Antibody Fv substitutions against HypC

The site on the bacterial hydrogenase assembly protein HypC posed a problem of mixed chemistry. Its helices and strands carried many acidic side chains, with arginines among them and exposed methionine, leucine and tryptophan close by. A binder had to accommodate both signs of charge and nonpolar surface within one footprint.

Target sequence: MCLAIPARILERKDDLAIVELEGVKRECSLQLLPEACAGDWVILHAGFAIERLDEESAMETLNLLSSVFEAETSKNES

Starting Fv sequence: VH: EVQLVQSGAEVKKPGESLKISCKGSGYPFKYGRIGWVRQMPGKGLEWMGIIDVYTDDIRYSPSFQGQVTISADKSITTAYLQWSSLKASDTAMYYCARIVKKGYSLVLNLWGQGTLVTVSS VL: DIVMTQTPLSSPVTLGQPASISCRSSQSLLSSKGYDFLSWLQQRPGQPPRLLIYEASNRYSGVPDRFSGSGAGTDFTLKISRVEAEDVGVYYCMQTLQEPWTFGGGTKVEIK

Here is the predicted structure of the unmutated complex.
């Protein structure tokens, strides 16, 4: 399964942004999304933000990922 | 199942305090926003204020500034609306709603079932 | 504050016939992004409000296509092409361009 994992932009300085998901912060480049700003949800690939994602879609994706993690945890417990 | 579940109906006397709750489930609550809307009996809708759970930014409509307190607890995915001293004029239905950016605008796309607050003699 | 004025206050309609609700704002709702920040909500009797339309004309997910929104700037319209029994309720327009966010006074749709 190829999941696009969303992250939220916390802050931006020039073409660099700090993004966050589940408390994990990382730096990414906004060179491919120069219009993105703090508060936006983005999809990351190879250190770049490649797509701006609307908030409801981001929330649906995160909820789906929680379900996948729960299914894998149940398998591992057996 | 994405939902907001509010605390039950309240019957109070003037001068009493009250804190009502709005529990979100089925979505990542900590990244969301919760707004509060009042509907007085037989009347329309009034926006009271908003909390951005992620940034802890809390904003009030001027009509409600200083009248209520909005807060949230991320650990139990719950937003709150509270009064320190209720008045009879606070009798109303109170809704919470999740606010998201859809397209370019903010929208209230998910609503709680409402909490009826009755303040009388 | 942006004042939102709805007409009519009450709209009795025959089942299967169209209904049309007007909302007028005291100032333009057009954002710098080129979209009007106008939503339509439906409140059925005894229920919380429900989002129908956002950005003036976009149907929210799960909303039947008999609901359509139109208009721009200061004048907006919600249409129900063929009113069904479950469409009874009060309809509100709402702007989120400028705080405080404000609602129209509501339009009651009822079957005659």

Nothing was measured in a lab: the structures were predicted, and each effect was judged from the computed interface. Numbering ran sequentially along each chain and followed no antibody scheme. Binder residues are marked heavy or light, and each mutant was compared with its parent, the best design up to that point.

In the starting model, heavy R98, K102 and N109 and light Y60 gathered around target E56. Heavy R33 formed a salt bridge with target E55, and heavy K101 formed one with target D40. Heavy P28 and Y31 covered nonpolar surface around target W41, M59 and L62, while heavy Y54 lay over the target's strands.

1. With V to R at heavy position 100 engineered into the binder, the target was predicted to find it an essentially unchanged partner. This CDR-H3 valine had rested against target M59, and arginine kept that contact while also reaching target E55, without a salt bridge. Packing appeared elsewhere, including heavy P28 against target N63, but heavy K30 lost its salt bridge to target E22 and heavy Y31 lost hydrogen bonds to target E20 and E22. Gains and losses may have cancelled, and the parent was kept.

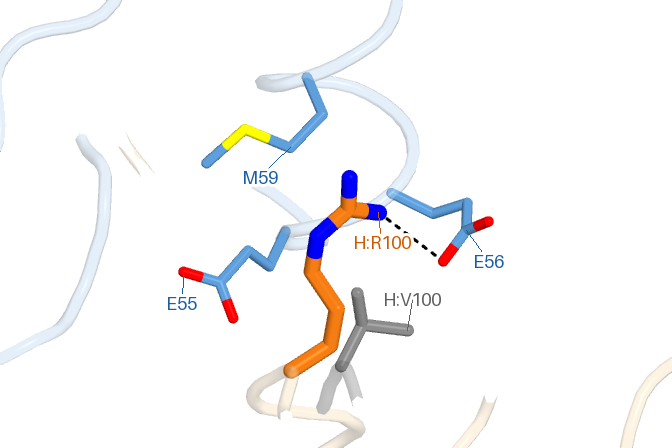
V to R at heavy position 100, with the old side chain in gray, the new one in orange, and target E55, E56 and M59 in blue. The close-ups each come from a single predicted structure, whose polar contacts are dashed; the description keeps to bonds found in a majority of the models.

2. The sequence containing Y to E at light position 60 was modelled to bind with about the same tightness. The tyrosine, in CDR-L2, had lain against target E56 and hydrogen bonded to it, whereas glutamate put a negative charge beside that acid. Heavy Y104 also gained contact with target R52. The unfavorable pairing cost little, perhaps because heavy chain residues still held target E56. The substitution was not carried forward.

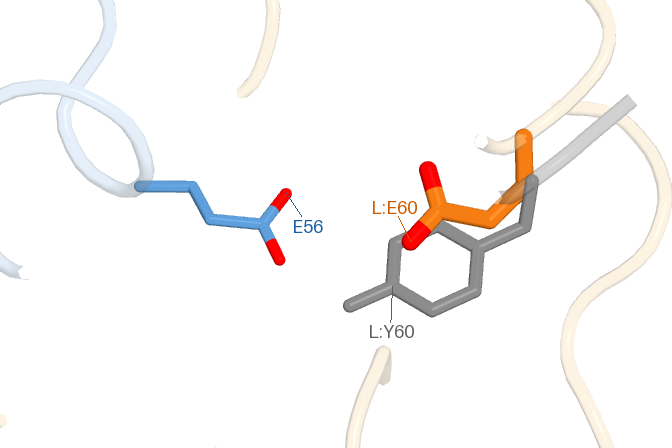
Y to E at light position 60, shown with target E56.

3. The computed outcome of Y to R at heavy position 54 was a less stable complex. This CDR-H2 tyrosine had covered target R8, L10 and E20, with a hydrogen bond to the last. The mutant could not be placed reliably on the target, so its contacts were unknown. Exchanging a flat packing surface for a positive charge near target R8 was a plausible cause. Tyrosine stayed.

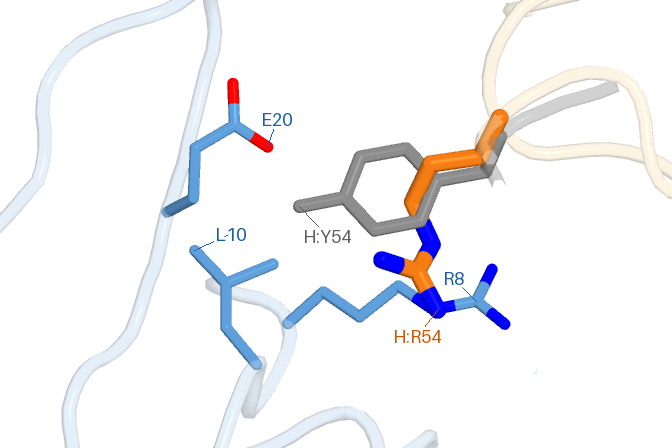
Y to R at heavy position 54, overlaid on the parent's pose with target R8, L10 and E20.

4. For Y to Q at heavy position 54, predicted binding deteriorated sharply relative to the parent. No dependable pose emerged to show what replaced the ring's contacts. Glutamine is neutral and can form hydrogen bonds, so charge repulsion could not account for both mutants at this position. More likely, the site needed nonpolar surface against the carbon stems of target R8 and E20. The parent was retained.

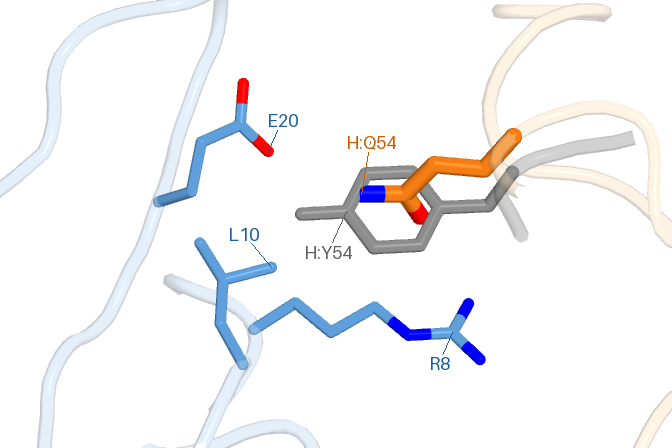
Y to Q at heavy position 54, overlaid on the parent's pose with target R8, L10 and E20.

5. Once T to I at heavy position 55 was introduced, the target was expected to find the binder a tighter partner. Threonine at this CDR-H2 position had made no consistent contact, and isoleucine only grazed target L10. Elsewhere, heavy V100 met target E56, heavy Y104 met target R52, and light K33 hydrogen bonded to the backbone of target E35. Heavy P28 left target L62, and heavy Y31 lost its hydrogen bonds to target E20 and E22. A nonpolar neighbor probably suited the target's leucine, though so faint a contact did not fully explain the gain. This mutant became the parent.

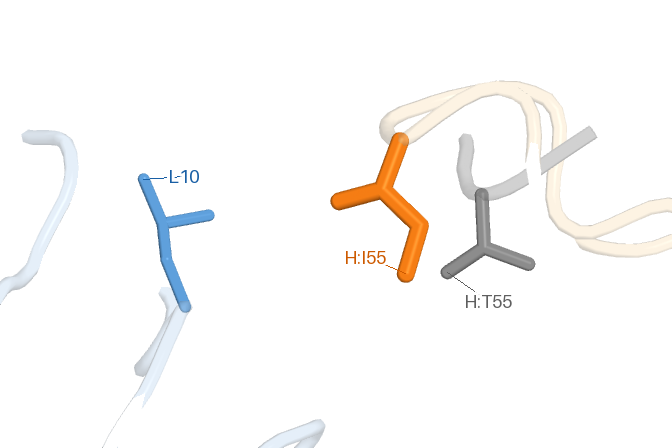
T to I at heavy position 55, shown with target L10.

6. The sequence containing R to K at heavy position 33 was predicted to bind more loosely. In CDR-H1, both side chains formed a salt bridge with target E55 and sat near the like charge of target R8. The only contact lost was between heavy V100 and target E56, which left the result largely unexplained. Arginine's longer reach and broader hydrogen bonding group may have fitted better, and it was kept.

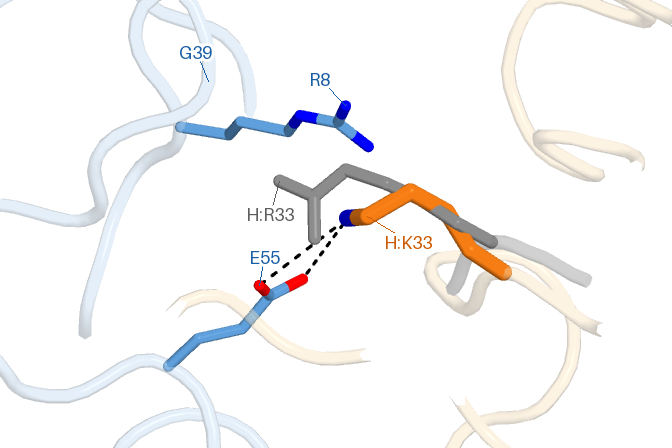
R to K at heavy position 33, shown with target R8, G39 and E55.

7. The modelled outcome of Y to R at heavy position 54, now beside heavy I55, was a strongly destabilized complex. The parent's tyrosine still lay across target R8, L10 and E20, while the mutant again had no trustworthy placement. The new neighbor evidently did not make a charged side chain acceptable on this patch. The parent stood.

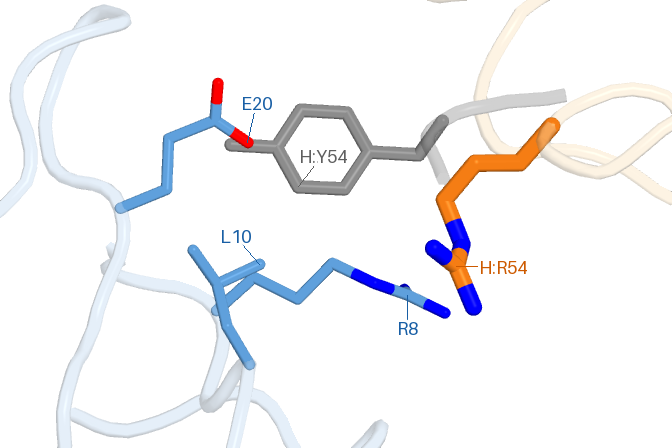
Y to R at heavy position 54, shown with target R8, L10 and E20.

8. For K to L at heavy position 101, computed binding fell far below that of the parent. This CDR-H3 lysine had formed a salt bridge with target D40, despite lying near target R52. Leucine kept backbone hydrogen bonding to target E55 and leaned against that residue, but could not pair with an acid. Among other shifts, heavy R98 lost its salt bridge to target E56. The lost charge pairs probably outweighed any added packing or relief of repulsion, and lysine was retained.

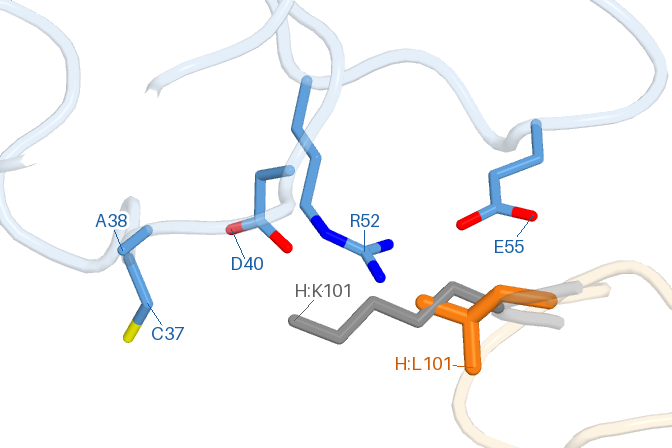
K to L at heavy position 101, shown with target C37, A38, D40, R52 and E55.

9. With Y to V at heavy position 31 built in, the target was predicted to find the binder a tighter partner. The CDR-H1 tyrosine had touched target W41 and L62. Valine touched target W41 and M59 and preserved the backbone hydrogen bond to target R8. Heavy Y27 also settled against target M59, while heavy V100 lost contact with target E56. A compact nonpolar side chain may have let the loop sit more snugly around the methionine. This mutant became the parent, carrying heavy V31 and I55.

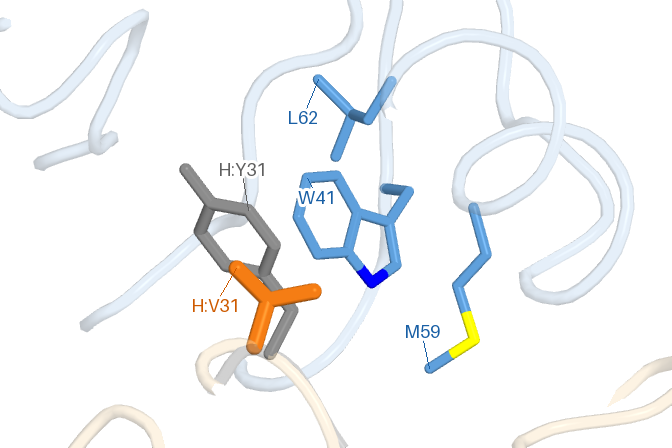
Y to V at heavy position 31, shown with target W41, M59 and L62.

10. The sequence containing V to I at heavy position 31 bound more loosely in the prediction. Isoleucine still contacted target W41 and M59, but the backbone hydrogen bond to target R8 disappeared. Since the larger tyrosine had kept that bond, shape seemed to matter as well as size, with the extra carbon on a branched side chain perhaps nudging the backbone. Valine stayed.

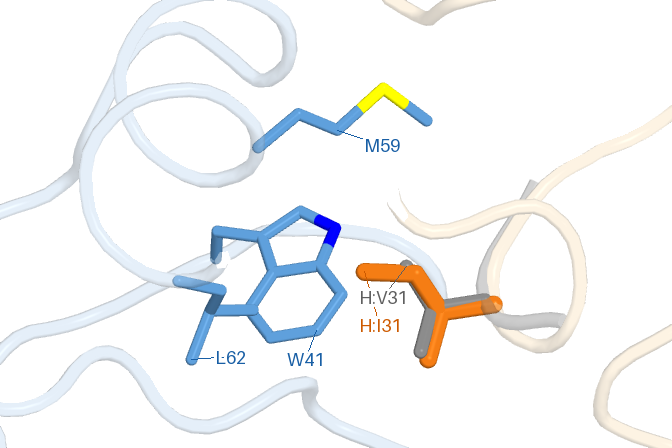
V to I at heavy position 31, shown with target W41, M59 and L62.

11. The computed outcome of V to I at heavy position 100 was a complex of about the same stability. Valine in this parent lay against target E55 and M59, and isoleucine extended the contact to target E56. Together with the earlier arginine mutant, this suggested that the position had room for larger side chains but gained little from them. The parent was kept.

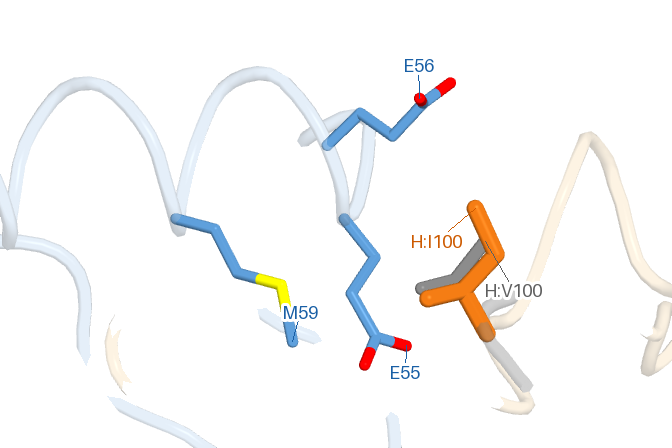
V to I at heavy position 100, shown with target E55, E56 and M59.

12. For I to G at heavy position 55, predicted binding deteriorated greatly relative to the parent. The glancing contact with target L10 vanished and neighboring heavy Y54 came off target R8, although heavy P28 regained target L62. So large an effect from so small a direct contact suggested that isoleucine helped hold CDR-H2 in shape, whereas flexible glycine loosened it. Isoleucine was retained.

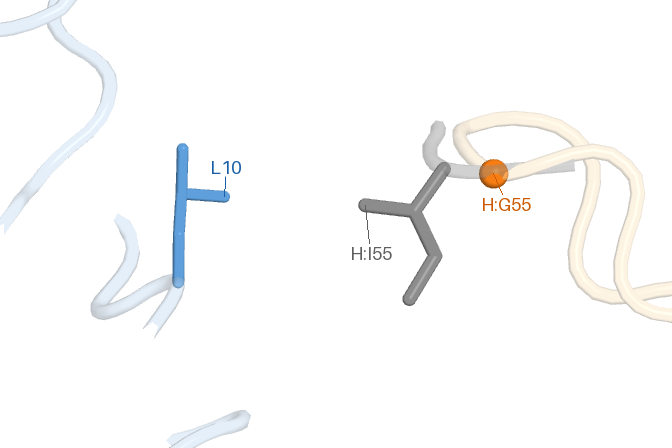
I to G at heavy position 55, shown with target L10.

13. When Y to L at heavy position 54 was engineered in, the target was expected to find the binder a tighter partner. In this parent, tyrosine covered target R8, L10 and E20 but no longer made its hydrogen bond. Leucine contacted only target R8 and E20, so no added contact explained the gain. Read alongside the arginine and glutamine mutants, the result implied a preference for nonpolar packing, which leucine could supply without an unpaired hydroxyl. This mutant became the parent, adding heavy L54 to V31 and I55.

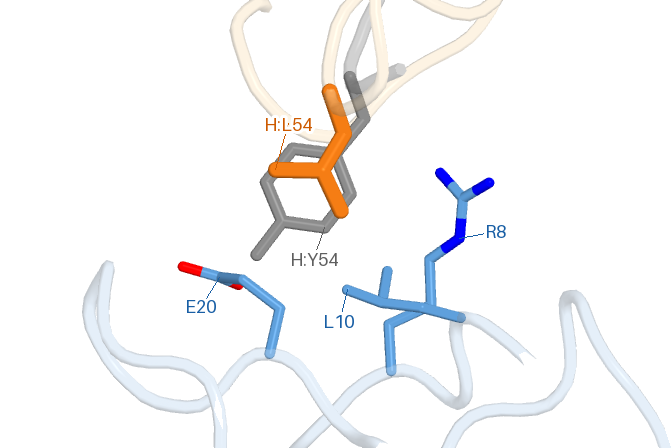
Y to L at heavy position 54, shown with target R8, L10 and E20.

14. The sequence containing G to Y at heavy position 103 was modelled to bind more loosely. This CDR-H3 glycine had made a backbone hydrogen bond to target R52. Tyrosine kept it and added packing against target R52, L53 and D54, while heavy K101 moved away from target R52 and gained a backbone hydrogen bond with target E55. These apparently favorable contacts did not explain the decline. The loop may have preferred a backbone shape more accessible to glycine, which was kept.

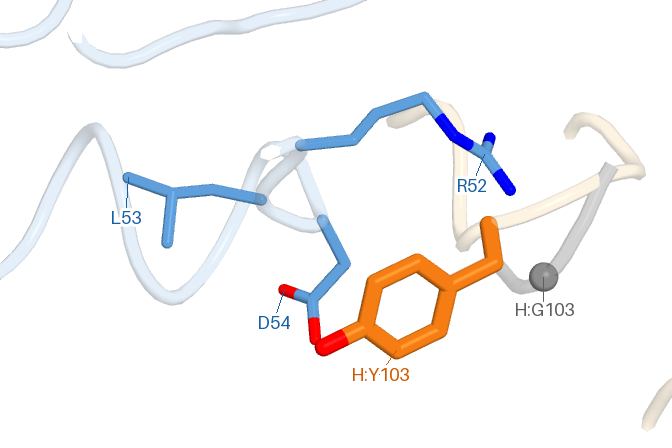
G to Y at heavy position 103, shown with target R52, L53 and D54.

15. The predicted outcome of G to R at heavy position 32 was a much less stable complex. The CDR-H1 glycine had just brushed target M59, and the mutant gave no reliable pose from which to read contacts. A long, charged side chain probably had no room between heavy V31 and R33, where the loop ran close to the target. The parent was retained.

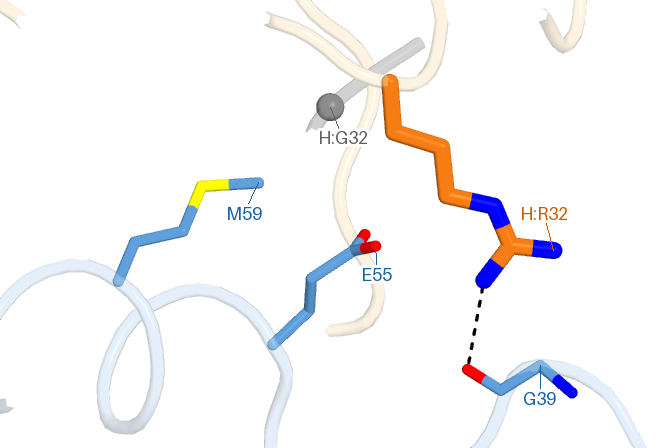
G to R at heavy position 32, shown with target G39, E55 and M59.

The best design overall was mutant 13, which combined Y to V at position 31, Y to L at position 54 and T to I at position 55, all in the heavy chain. Its predicted binding was far better than that of the starting Fv, and its interface was modelled with confidence.

Final Fv sequence: VH: EVQLVQSGAEVKKPGESLKISCKGSGYPFKVGRIGWVRQMPGKGLEWMGIIDVLIDDIRYSPSFQGQVTISADKSITTAYLQWSSLKASDTAMYYCARIVKKGYSLVLNLWGQGTLVTVSS VL: DIVMTQTPLSSPVTLGQPASISCRSSQSLLSSKGYDFLSWLQQRPGQPPRLLIYEASNRYSGVPDRFSGSGAGTDFTLKISRVEAEDVGVYYCMQTLQEPWTFGGGTKVEIK

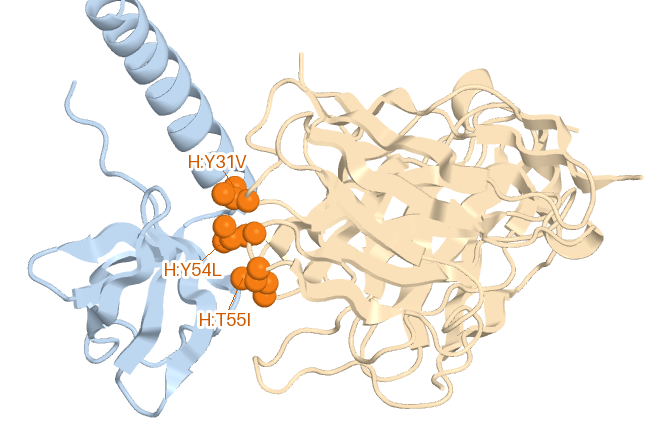
The whole final complex, with the target in pale blue, the binder in pale orange, and the side chains that differ from the start as orange spheres.

The predictions favored a binder that met HypC's acids with basic side chains. In the final model, heavy R33 paired with target E55, heavy K101 with target D40, heavy R98 with target E56, and heavy K102 with target D54 and E56, while heavy D52 answered the positive charge of target R8. Only heavy positions 33 and 101 among these were varied, with arginine preferred to lysine at the first and lysine strongly preferred to leucine at the second.

Around those charges, the predictions favored aliphatic side chains of a particular shape: valine at heavy 31 beside target W41, leucine at heavy 54 across target R8 and E20, and isoleucine next to it at heavy 55. Heavy Y27, P28 and V100 covered target M59. Heavy position 100 and light position 60 tolerated the substitutions tried without gaining from them. The changes to avoid, by these predictions, were arginine or glutamine at heavy 54, glycine at heavy 55, isoleucine in place of heavy V31, loss of the positive charge at heavy 101, and bulky replacements for the glycines at heavy 32 and 103.